Mutating a nanobody against N-alpha-acetyltransferase 40

The target is N-alpha-acetyltransferase 40 from Atheliaceae: MGPAAIRKANQASTSQLSADVSAAEVIKDSHYRFTVSNSEELTTEDRKVIWDIFESNMRDMYVKSAFGWDPSSKQEELFDKMSRFILCRMSDDSEGGPLVAYTIFRFDREEGEDVAYCYELQVAESSRKRGLGKALMQKLCSIGSKWRMKKAMLTVLKENTAAVKFYTSTGFAVDPTSPEYQSDEDEDWDDEDQDEEYDYVILSKTL

The starting nanobody, numbered sequentially along its chain, is: DVQLQASGGGSVQAGGSLRLSCVASQNIFYAYIYGWYRQVPGSQRERVALITAQGDSYAGSVEGRFTISRDNAKNSIYLQMNNLKPEDSAVYYCRAFRPLHYWGQGTQVTVSS

Every structure and outcome here is a computed view of the interface, not a laboratory measurement.

Is Y32I, A53W and H101T a variant worth ordering? The binder's Y32 rests on target F67 and hydrogen-bonds to K74 and E77, A53 pairs backbones with target A66, and H101 bonds to target E110. Predicted binding is far worse, so the starting design remains the current lead. The variant has no reliable placement, and no single mutation can be blamed.

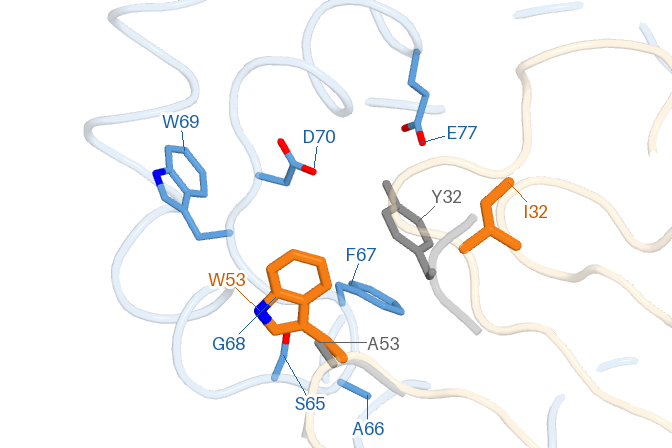
A53W and Y32I are shown near target A66, F67 and E77, with old side chains gray, new ones orange and target residues blue. Dashes in these pictures mark polar contacts in a single prediction; some don't hold up in repeat predictions, and the text doesn't count them.

What do Q54Y, Y58K and F97Q do to the interaction? Binder Q54 bonds to the target backbone at V63 and S65, Y58 has no lasting contact, and F97 nestles among target F67, T155, Y200 and I202. The modelled interaction loosens greatly, leaving the position uncertain. Polar glutamine may be a poor substitute for a ring in those largely hydrophobic surroundings.

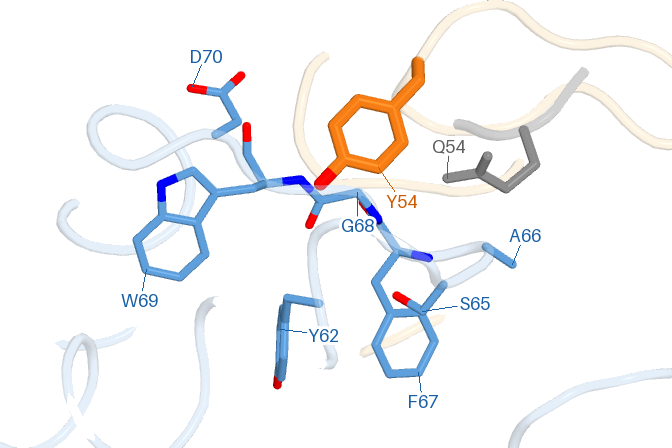
Q54Y is shown near target S65, A66 and F67, with the variant laid onto the earlier design's pose.

Would R98Q, L100R and H101Q outperform the current lead? Binder R98 forms a salt bridge with target E77 and bonds to the S73 backbone, L100 lies against target D108, E110 and Y117, and H101 bonds to E110. Yes, the variant is predicted to bind better, and it becomes the current lead. Q98 only grazes the target, but R100 forms a salt bridge with E110 and bonds to the target's R109 backbone, while Q101 reaches target T177 and I202. Arginine probably suits this acidic patch better than leucine does.

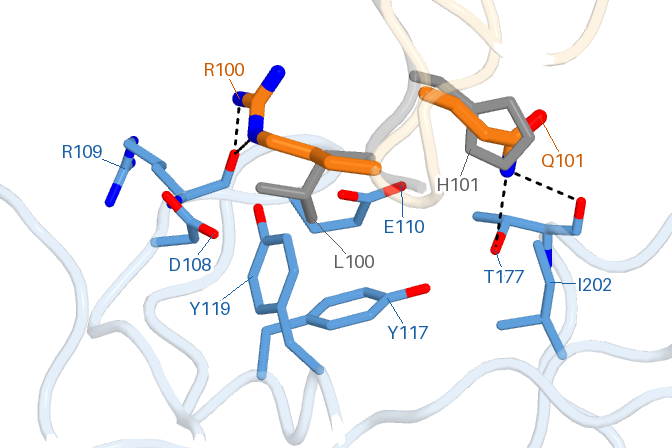
L100R and H101Q are shown with target D108, R109, E110 and T177.

Does the nanobody bind more tightly with T52M, R95G and P99V? Its T52 touches target A66, R95 bonds to target Y200, and P99 sits against target Y119 and T155. No, it is predicted to bind far less tightly. M52 keeps its contact and V99 adds backbone bonds to target Y117 and T155, but G95 loses Y200 and binder Y32 loses its hydrogen bonds. Those losses may outweigh the gains.

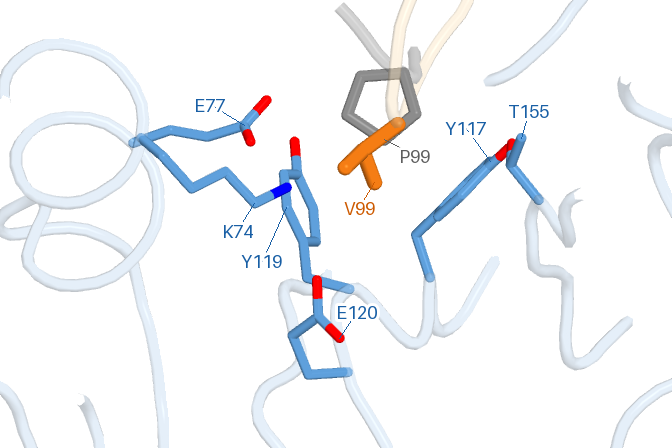
P99V is shown among target E77, Y117, Y119 and T155.

What do Y30A, I33V and L50F do to the strength of the complex? Binder Y30 leans on target S73 and E76, I33 meets target A66, F67 and Y200, and L50 brushes target Y198. They weaken the predicted complex sharply. Shortening I33 may cost hydrophobic packing, though there is no dependable structure to show it.

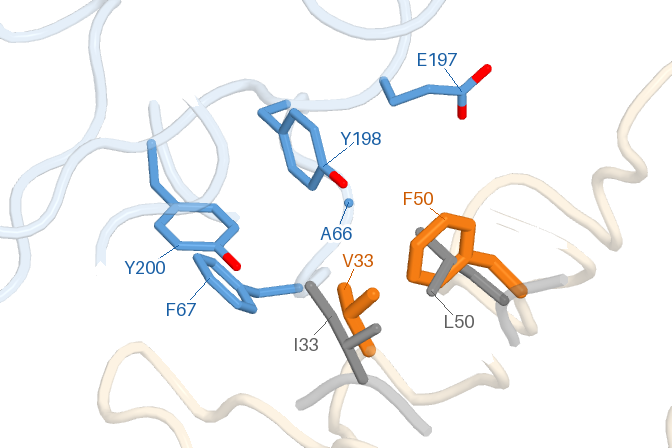
I33V and L50F are shown with target A66, F67, Y198 and Y200.

Is binding better or worse with Y30K, Y32D and A53L? Binder Y30 contacts target S73 and E76, Y32 contacts target Y62, F67, K74 and E77, and A53 bonds to the target's A66 backbone. Predicted binding drops steeply, and the new contacts are unresolved. One possible cause is repulsion between the aspartate and E77.

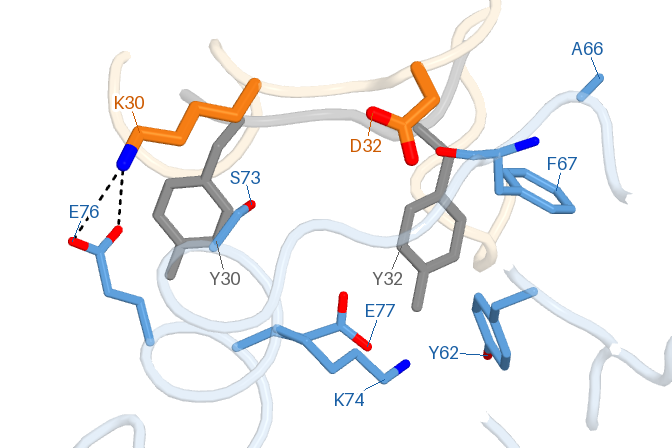
Y32D and Y30K are shown near target F67, K74, E76 and E77.

How does the interaction respond to Y32S, I33A and P99F? Binder Y32 and I33 both touch target F67, while P99 lies against target Y119 and T155. It loosens greatly in the prediction, with no settled arrangement. Phenylalanine may be too bulky at 99, and alanine too small at 33, but this round cannot separate the effects.

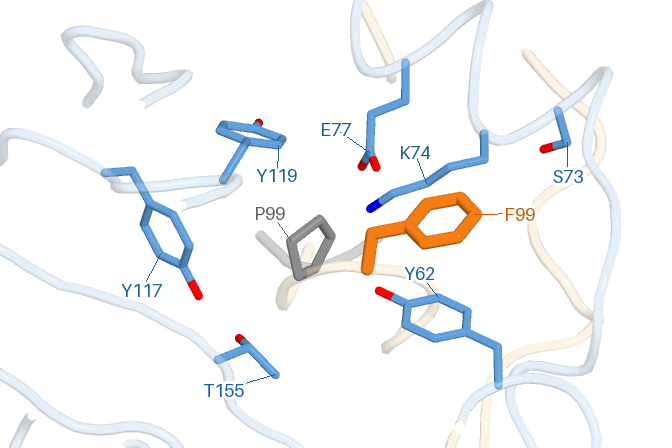
P99F is shown among target K74, E77, Y119 and T155.

Would Y32N, L50H and R100N beat the current lead? Binder Y32 bonds to target K74 and E77, L50 skims target Y198, and R100 pairs with target E110. No, the variant is expected to fall far short. N32 bonds to the target's F67 backbone, H50 settles against Y198, and N100 bonds to target D108 and Y119. These contacts apparently cannot make up for what is lost, including the positive charge at 100.

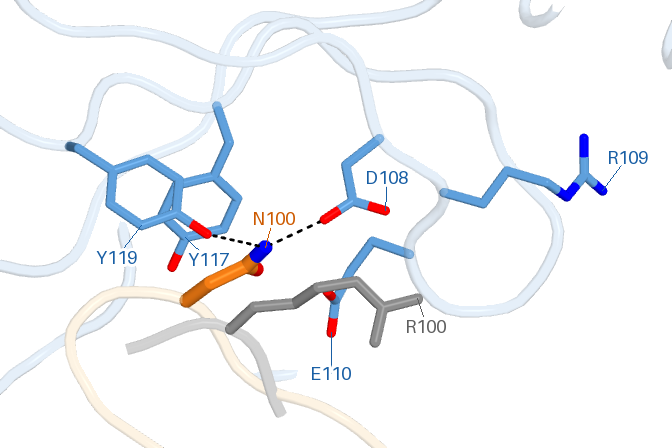
R100N is shown with target D108, E110, Y117 and Y119.

Is the grip tighter with Y32N, A53R and R100F? Binder Y32 lies on target Y62 and F67, A53 pairs backbones with target A66, and R100 engages target D108, R109 and E110. No, the computed grip is far weaker, and no trustworthy placement emerges. Removing the charge beside the acidic patch may again contribute.

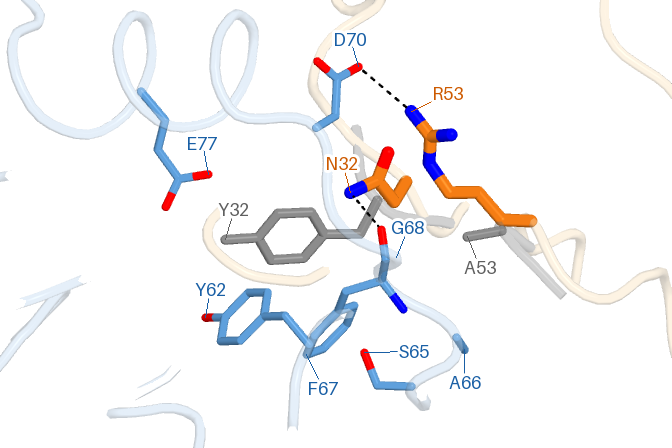
Y32N and A53R are shown near target Y62, A66 and F67.

Do L50N, F97Y and Q101L strengthen or weaken the complex? Binder L50 hardly reaches target Y198, F97 sits among target F67, T155, Y200 and I202, and Q101 bonds to target T177. The predicted complex is much weaker and its geometry unclear. The added hydroxyl may fit poorly at 97, and leucine cannot make glutamine's side-chain hydrogen bonds.

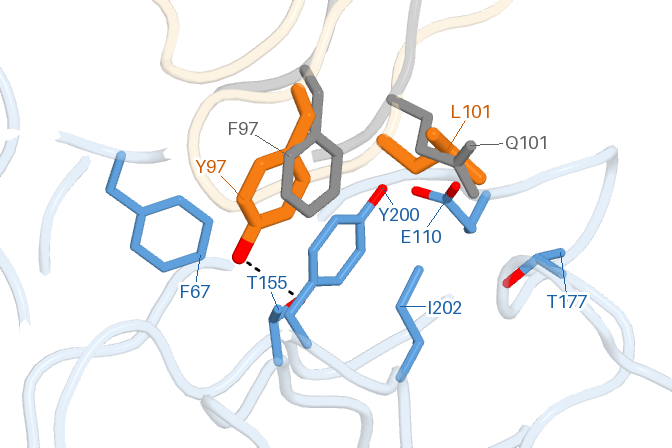
F97Y and Q101L are shown with target F67, T177, Y200 and I202.

Should Y32G, S57E and P99S be ordered in place of the current lead? Binder Y32 bonds to target K74 and E77, S57 grazes target E197, and P99 rests on target Y119 and T155. Predicted binding improves, and all three mutations carry forward. S99 now bonds to K74 and E77, and its backbone to E77 and T155. G32 makes only light contact, and E57 none that lasts. Serine seems to take over the tyrosine's polar role, which could explain why losing Y32 is tolerated here.

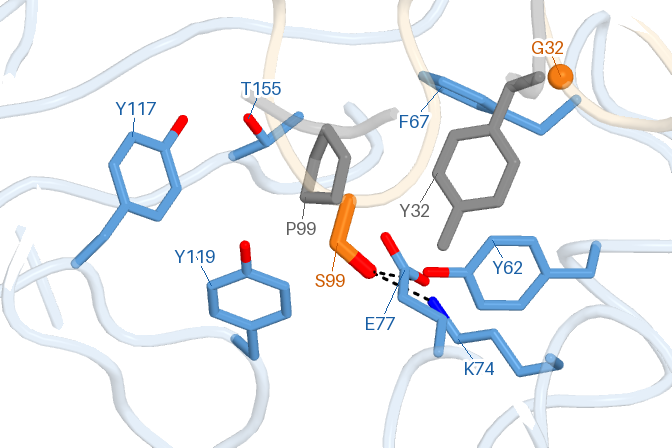
P99S and Y32G are shown with target F67, K74, E77 and T155.

What happens to the interaction with I33E, T52S and F97L? Binder I33 touches target A66, F67 and Y200, T52 touches A66, and F97 spans target F67, T155, Y200 and I202. The modelled interaction becomes much looser. E33 bonds to Y200 but leaves A66 and F67, S52 stays on A66, and L97 no longer reaches T155 or I202. Reduced hydrophobic packing is the likely cost.

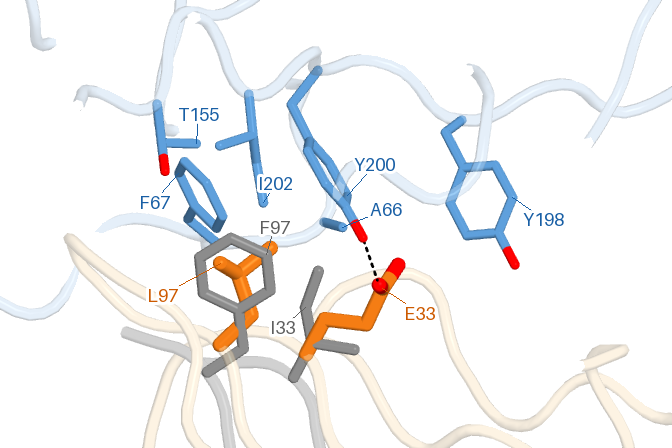
F97L and I33E are shown with target A66, F67, Y200 and I202.

Is it true that S99T, R100K and Y102R would outperform the current lead? Binder S99 bonds to target K74, E77 and T155, R100 now forms salt bridges with target D108 and E110, and Y102 brushes target D108 and Y119. No, the two are predicted to roughly tie, and the current lead stays. T99 and K100 preserve those hydrogen bonds and salt bridges, suggesting that a small hydroxyl residue and a positive charge are what count. R102 sits near the like-charged target R106, which could mask a gain.

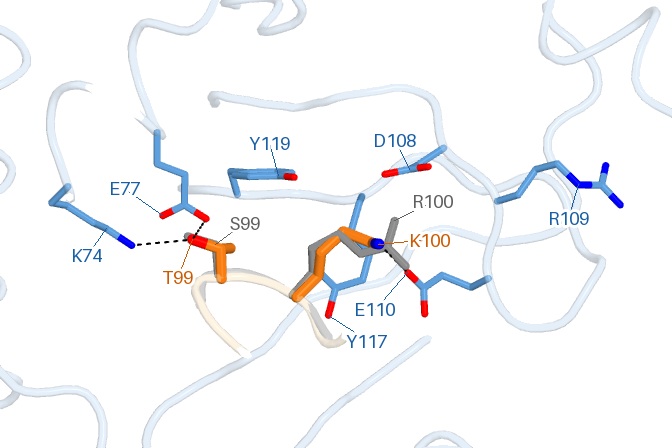
R100K and S99T are shown with target K74, E77, D108 and E110.

Does the Y30S, Y34T and Q54K variant bind more tightly? Neither binder tyrosine has a stable target contact in the current lead, while Q54 bonds to the target backbone at V63 and S65. Yes, predicted binding is tighter, and this becomes the current lead. K54 lies along target S65 and A66, S30 skims target D70 and S73, and T34 has no regular partner. These contacts do not explain the improvement.

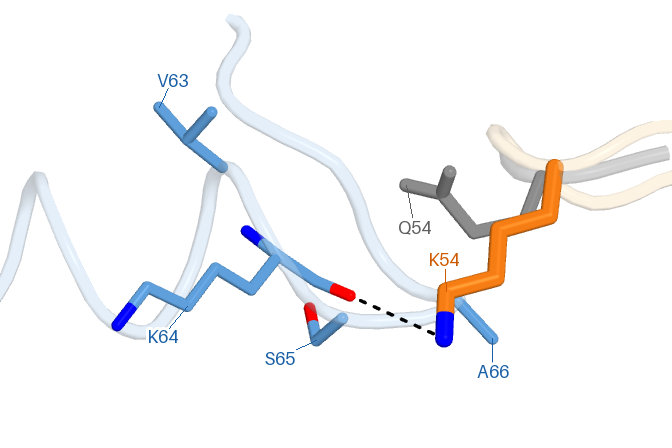
Q54K is shown beside target V63, K64, S65 and A66.

How do T52G, R95Y and S99D affect the strength of the complex? Binder T52 touches target A66, R95 bonds to target Y200, and S99 bonds to target K74 and E77. They greatly weaken the predicted complex. Y95 keeps the Y200 bond, but G52 nearly loses A66. D99 gains a salt bridge with K74 yet lies close to target E77 and E120, whose repulsion probably outweighs it.

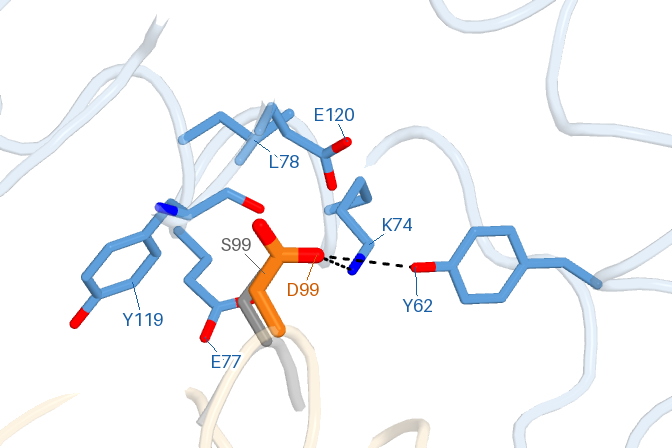
S99D is shown among target K74, E77, Y119 and E120.

Would I33G, T52I and Q101Y make a better or worse binder? Its I33 rests on target A66 and F67, T52 on A66, and Q101 now only grazes target E110, T177 and I202. Predicted binding is far worse. Y101 gains contacts with target P179, Y200 and I202, and I52 stays on A66, but G33 loses F67. This again suggests a need for hydrophobic bulk at 33.

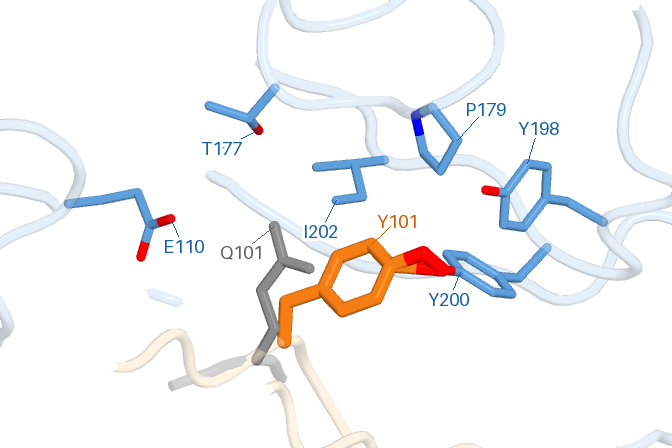
Q101Y is shown with target T177, P179, Y200 and I202.

What do R95Y, F97W and S99T do to the interaction? Binder R95 bonds to target Y200, F97 sits among target F67, T155, Y200 and I202, and S99 bonds to target K74 and E77. They loosen the predicted interaction, so the current lead stays. T99 keeps serine's bonds, and W97 adds a T155 bond and contact with target P179, but Y95 scarcely reaches Y200. The lost bond or tryptophan's bulk may be responsible.

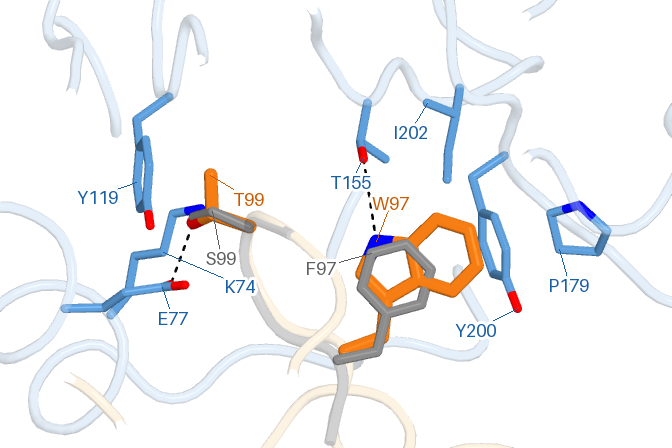
S99T and F97W are shown with target K74, E77, T155 and Y200.

The best design overall carries Y30S, Y32G, Y34T, Q54K, S57E, R98Q, P99S, L100R and H101Q, and is predicted to bind far better than the start: DVQLQASGGGSVQAGGSLRLSCVASQNIFSAGITGWYRQVPGSQRERVALITAKGDEYAGSVEGRFTISRDNAKNSIYLQMNNLKPEDSAVYYCRAFQSRQYWGQGTQVTVSS

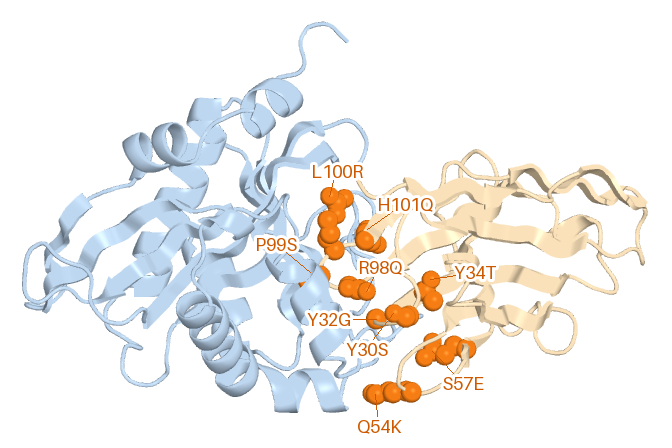
The whole final complex is shown with the target pale blue, the binder pale orange and the side chains that differ from the start as orange spheres.

What does this target want from a binder? Mutations always came in groups, so each preference is an inference. The predictions favor an interface centred on the nanobody's CDR3 loop. Phenylalanine at 97 fits among target F67, T155, Y200 and I202. Serine or threonine at 99 bonds to target K74 and E77, and arginine or lysine at 100 pairs with target D108 and E110. Arginine at 95 adds a hydrogen bond to target Y200.

They also favor holding the target's A66 and F67 loop with isoleucine at 33, threonine at 52 and backbone bonds from binder G32 and A53. They argue against acidic or bulky residues at 99, losing the positive charge at 100, shrinking or charging I33, and replacing F97. Removing binder Y32 is favored only in the variant where S99 supplies its hydrogen bonds.